# Minibinder variants against Nocardia lipoprotein LpqN

Target, LpqN: MTSACSRSEHRTSDADADAVDVSVAPTGIRWTDYQGVAIPLSEQGPRTYTPAVAVGFDRAPSGAAIAAIVHTTRMSLAPDSTWAQIAAAELAPGPGKDAWATARVLISITGPAESETAPRIVGYRISEYVLDMRAQVTVFTAYPDASLAATHTVVVWLGEDWRLQLPDPGSTDRLVEPVHRIPDDAVRLERS

Starting binder: KKFFFIFEIRIFNPDIDEKEIEALLEKNNPFGYHLLKRSREDDKISARFTEDDGGIRFSFYFYK

Computed backbone of the complex, before any changes:
Amino acid sequence: MTSACSRSEHRTSDADADAVDVSVAPTGIRWTDYQGVAIPLSEQGPRTYTPAVAVGFDRAPSGAAIAAIVHTTRMSLAPDSTWAQIAAAELAPGPGKDAWATARVLISITGPAESETAPRIVGYRISEYVLDMRAQVTVFTAYPDASLAATHTVVVWLGEDWRLQLPDPGSTDRLVEPVHRIPDDAVRLERS
Amino acid sequence: KKFFFIFEIRIFNPDIDEKEIEALLEKNNPFGYHLLKRSREDDKISARFTEDDGGIRFSFYFYK
Repeated sequence: MTSACSRSEHRTSDADADAVDVSVAPTGIRWTDYQGVAIPLSEQGPRTYTPAVAVGFDRAPSGAAIAAIVHTTRMSLAPDSTWAQIAAAELAPGPGKDAWATARVLISITGPAESETAPRIVGYRISEYVLDMRAQVTVFTAYPDASLAATHTVVVWLGEDWRLQLPDPGSTDRLVEPVHRIPDDAVRLERS
Repeated sequence: KKFFFIFEIRIFNPDIDEKEIEALLEKNNPFGYHLLKRSREDDKISARFTEDDGGIRFSFYFYK
């Protein structure tokens, strides 16, 4: 009896522990302008949001997705005054971040995108979610000409937060591609 | 036609070529990268490169 209880404990934990619903939508969304692009802040994070840092995401699929959206947007549009602090707080350390930062010093961003014509974040899809440690998140944007794009991102749980992991410098993976439609299984994010 | 300005990004390396600009934008500004790729396919989007004292200014415009 006692031996069966120990074996039962090991057997019963496997199936239930693996069931994670990556399509559960974030809650309490408040759309906030960042450099002309509206980004979704949520109950799943960030718990701290300033010009220099957006940190404190829940360790769950919806927290990973919001982190991917927030970090990718802020990385893309950070002005000259704050990009280094954003990189330090929001990007995962590694060769991808180092290559990005080396390239970023060659760029200047001094102002926002035009708010009437800026891209709109319209949804996301999690294609891989590994043990609350890593998520592959595709972020969908719509543009004023009615075109749609997908941005492929990876976030990793590191330092008690989701951080954006950039690809190694030698990677040939495409990060951005046009798409004809948003997949039916994507989580849609409506701006109101 | 009226233009709507979307993004302005200055690149400080005046010797950079278009393939390097595309690689830089894909990793640093995926929103600008998509607009660059789209502008090559659509008459309603124009991307312009201009040189000035700090590098190459990269600007996207939409026609109305």

All structures and binding effects here are computed predictions, not measurements.

## H34->R

H34, in the binder's second helix, lies against target residues Y143, A149 and P178 and hydrogen-bonds to S147. With arginine, computed binding goes down sharply, and no reliable complex emerges. A long, charged chain probably fits poorly where a compact ring provides both packing and a hydrogen bond.

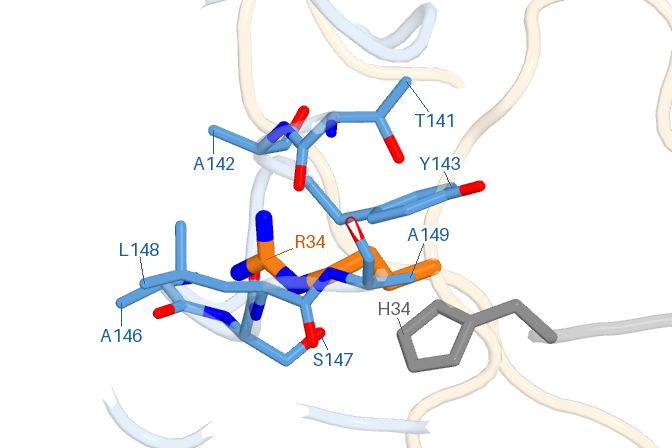
H34->R near target Y143, S147 and A149, with the old side chain gray, the new one orange and target residues blue. These views use one predicted model apiece and draw its polar contacts as dashes; some don't hold up in repeat predictions, and the text doesn't count them.

## K27->Y

K27, in the binder's first helix, hydrogen-bonds through its backbone to target W100. Tyrosine is predicted to weaken binding greatly. The binder's placement becomes uncertain, perhaps because a rigid ring is harder to accommodate than flexible lysine.

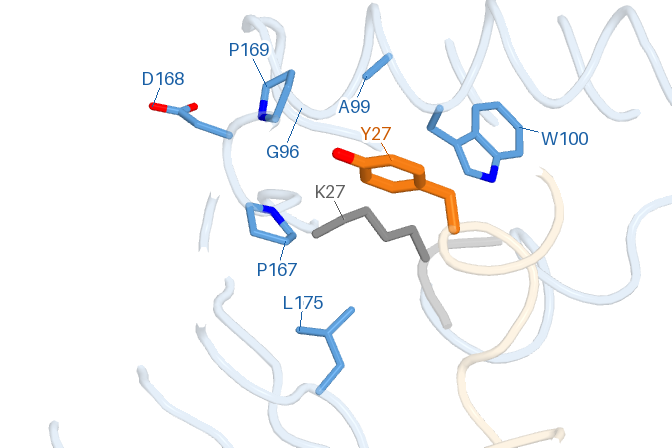
K27->Y with target W100, P167 and L175.

## P30->D

P30 sits at the start of the binder's second helix, touching target S76 and T151. The aspartate variant ranks far lower than the current lead. D30 hydrogen-bonds to target S76 and touches V176, but binder F7 loses target L77, and binder E26 loses its bonds to target R174 and L175. Replacing a rigid, nonpolar ring with a charge may shift the binder enough to outweigh the new hydrogen bond.

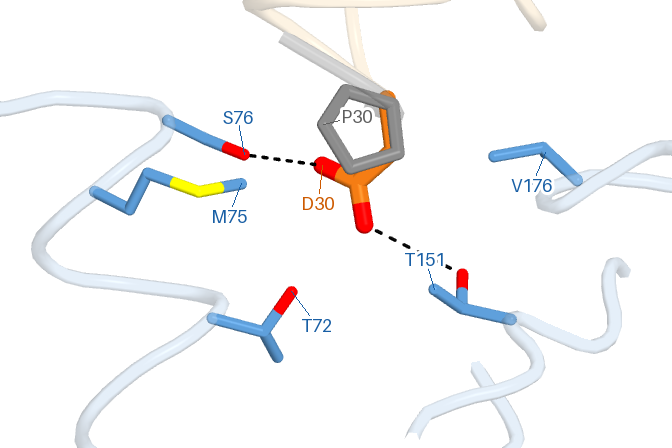
P30->D with target S76, T151 and V176.

## R38->I

R38, in the binder's second helix, forms a salt bridge with target D145 and rests on S147. Isoleucine is predicted to diminish binding severely, leaving no dependable arrangement of the two proteins. A short hydrocarbon cannot pair with aspartate, which may account for the drop.

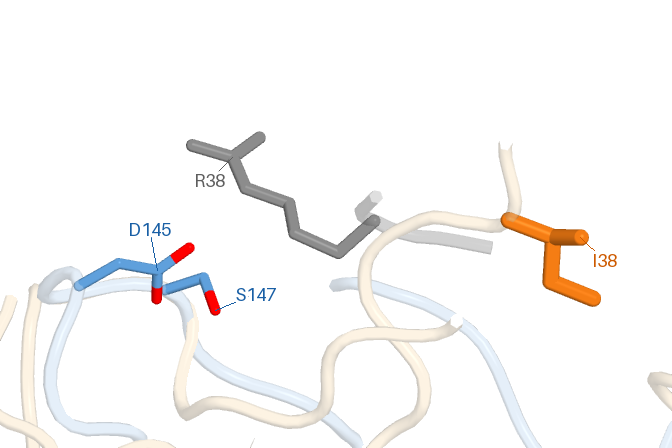
R38->I with target D145 and S147.

## I9->M

I9, on the binder's first strand, contacts target loop residue I107. The methionine variant is predicted to bind much more weakly. Its position on the target is unresolved. Both residues are hydrophobic, so isoleucine's branched shape and preference for strands may be what matters.

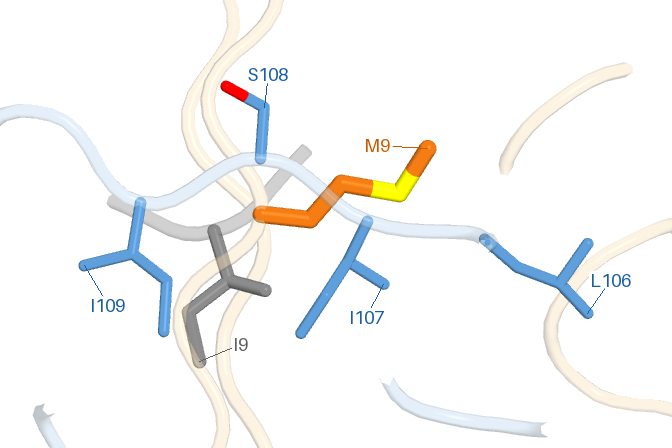
I9->M with target I107, S108 and I109.

## F7->I

F7, also on the binder's first strand, nestles against target L77, A113 and P119. Computed binding goes down steeply with isoleucine, and no trustworthy complex forms. The smaller side chain probably cannot span the surface that the ring covers.

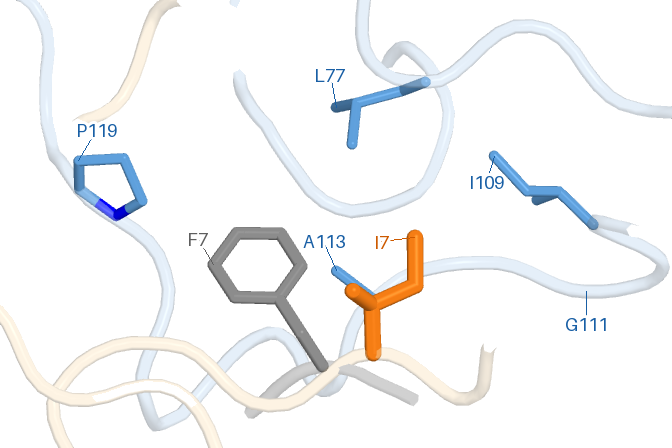
F7->I with target L77, A113 and P119.

## K27->W

This mutation puts tryptophan at binder K27, whose backbone bonds to target W100. The variant ranks far lower. As with tyrosine, the binder finds no clear placement. Backbone bonding does not directly explain either result, but both suggest that large rings fit badly here.

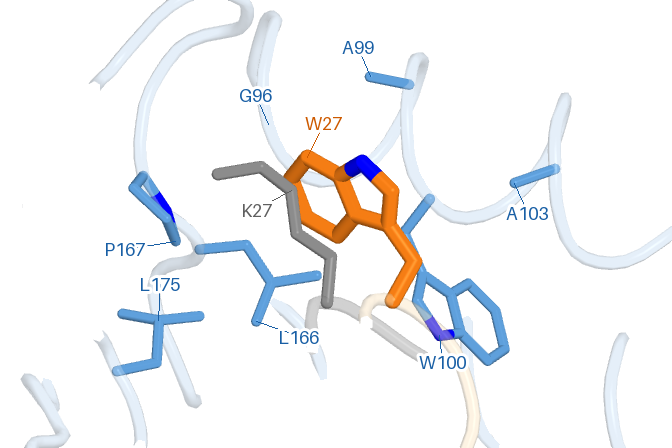
K27->W with target W100, A103 and L175.

## N13->L

N13, in a binder loop, only grazes target L106. Leucine is predicted to weaken binding drastically, and the complex becomes uncertain. So faint a contact does not explain this; asparagine may help shape the binder's own loop.

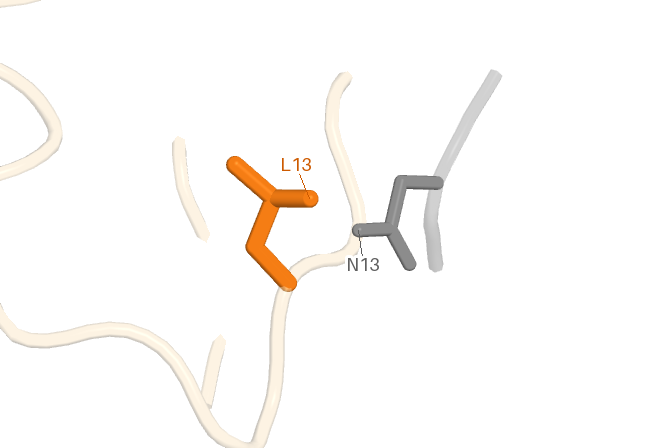
N13->L, with no target residue close enough to be drawn.

## E26->A

E26, in the binder's first helix, makes a salt bridge with target R174, touches L175 and hydrogen-bonds to the L175 backbone. With alanine, computed binding goes down heavily. No credible complex remains, plausibly because a methyl group can neither reach this target loop nor hydrogen-bond to it.

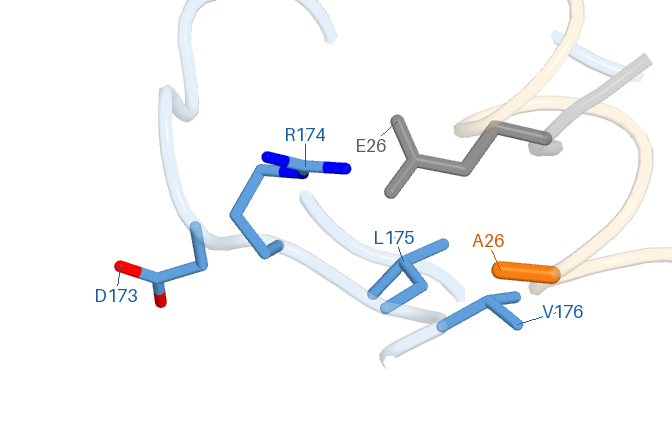
E26->A with target R174, L175 and V176.

## F31->K

F31, in the binder's second helix, presses against target T73, L77, P119 and T141. The lysine variant is predicted to bind far more weakly and has no well-defined position on the target. Burying a charge in this largely nonpolar pocket is probably costly.

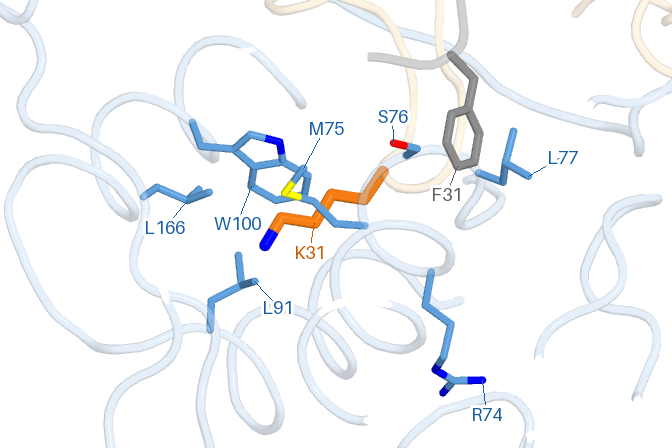
F31->K with target M75, S76 and L77.

## L24->N

L24, in the binder's first helix, leans on target I107. Asparagine is predicted to diminish binding greatly, leaving the docking in doubt. A polar amide is likely a poor partner for isoleucine, and it may also destabilize the helix.

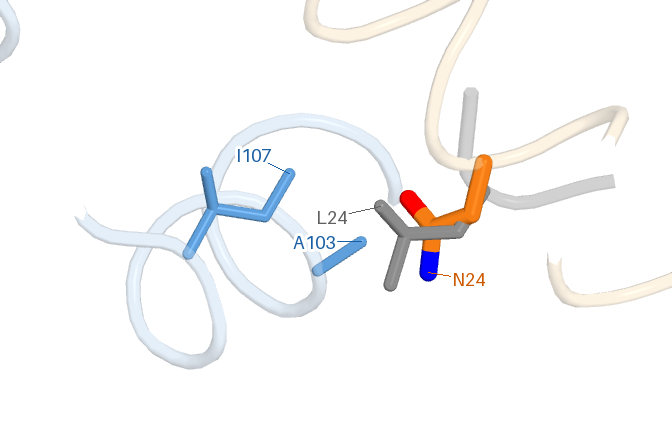
L24->N with target A103 and I107.

## R10->L

R10, on the binder's first strand, shares a backbone-to-backbone hydrogen bond with target S108. The leucine variant ranks much lower, without a reliable complex. Leucine could make the same bond, so the contacts leave this unexplained.

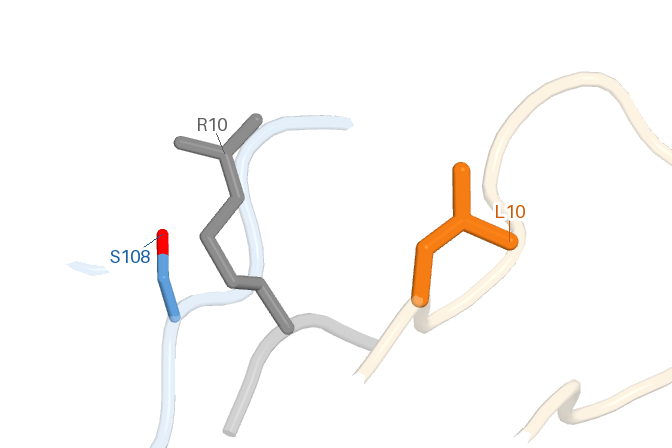
R10->L with target S108.

## R38->K

Lysine keeps the positive charge of binder R38, which pairs with target D145 and touches S147. Computed binding goes down sharply, and no convincing complex appears. Taken with the isoleucine result, this suggests that the site needs arginine's reach and broad, flat tip as well as its charge.

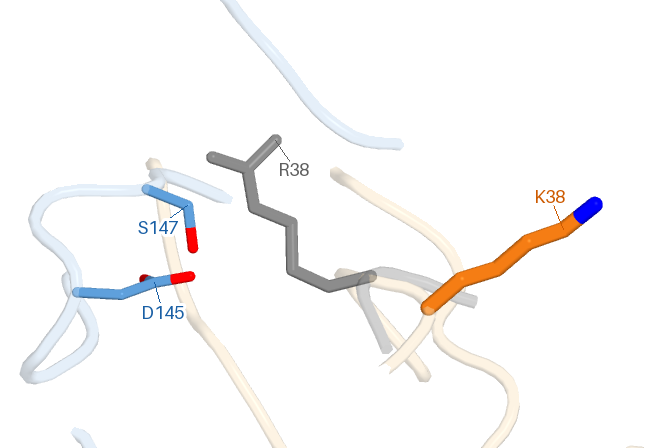
R38->K with target D145 and S147.

## N28->Q

N28, in the binder's first helix, touches target W100 and I107. Glutamine is predicted to strengthen binding, and this variant replaces the starting design as the current lead.

Q28 keeps both contacts and hydrogen-bonds to the backbone and side chain of target W100. Elsewhere, binder P30 gains contact with target V176, while binder K27 gives up its bond to W100. The extra methylene probably brings the amide within bonding range, and glutamine also suits helices better than asparagine.

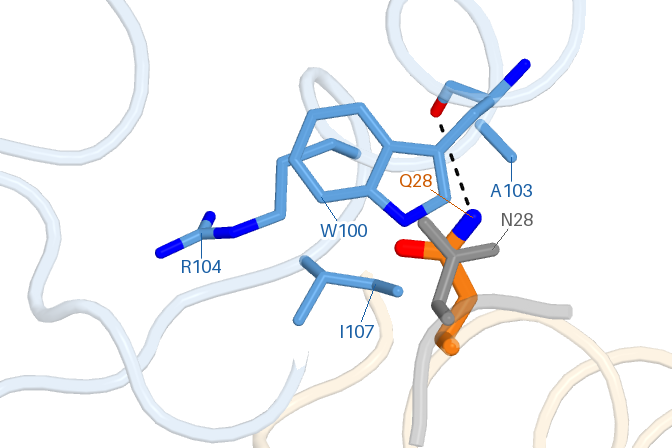
N28->Q with target W100, A103 and I107.

## E26->Y

In the current lead, which carries Q28, binder E26 forms a salt bridge with target R174, and both touches and hydrogen-bonds to the backbone of L175 and V176. Tyrosine is predicted to boost binding, making this variant the current lead.

Y26 lies against target L175 and V176 and keeps the hydrogen bond to L175, but the salt bridge and the bond to V176 are gone. Binder K27 now touches target L175. Binder Q28 gains target A103 and loses its bond to the W100 side chain. The ring probably covers the nonpolar loop residues well while its hydroxyl supplies the hydrogen bond. Alanine, tried before Q28 was present, offers neither, so reach and bonding seem to matter more here than charge.

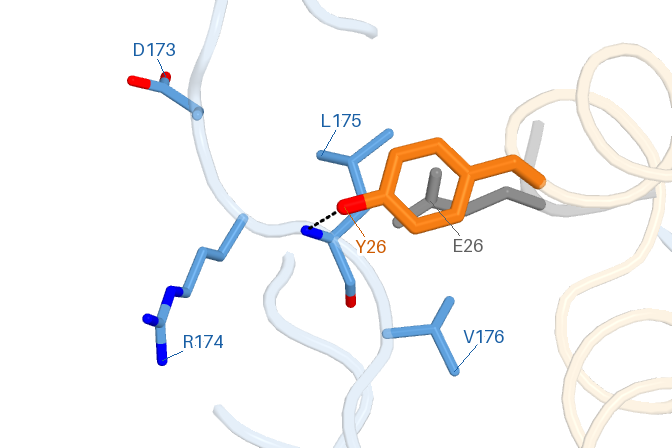
E26->Y with target R174, L175 and V176.

## Final design

The best design carries N28->Q and E26->Y. It ranks far higher than the start, and its interface is predicted with confidence.

Final binder: KKFFFIFEIRIFNPDIDEKEIEALLYKQNPFGYHLLKRSREDDKISARFTEDDGGIRFSFYFYK

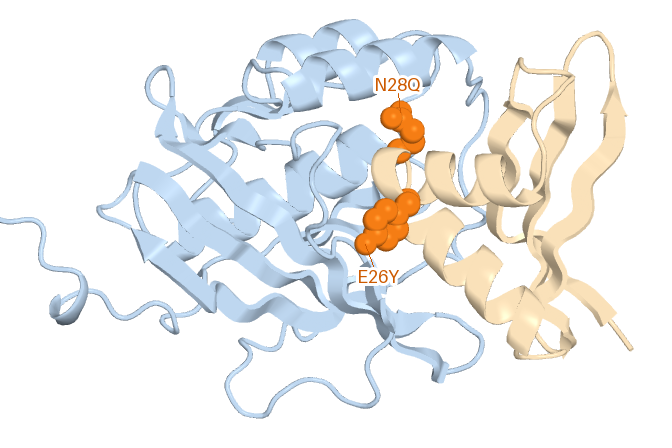
The final complex, with the target pale blue, the binder pale orange and the mutated side chains as orange spheres.

## What LpqN wants from a binder

The predictions favor a binder whose second helix holds phenylalanine at 31 in the pocket around target L77 and P119, histidine at 34 against target Y143 and S147, and arginine at 38 opposite target D145. Proline at 30 fares much better than aspartate.

Binder F7 covers target A113, while I9, L24 and the unmutated F12 supply hydrophobic contact along target L106 to I109. Binder I6, R10 and F12 add backbone hydrogen bonds to target E114, S108 and L106.

In the first helix, the predictions favor side chains that both pack and hydrogen-bond: glutamine at 28 for target W100 and, alongside it, tyrosine at 26 for target L175 and V176.

They disfavor a charge at binder position 30, 31 or 34, large rings at 27, alanine at 26, asparagine at 24, and leucine at 10 or 13. Even the conservative-looking I9->M and R38->K are predicted to weaken binding greatly, so shape appears to count as much as chemical class.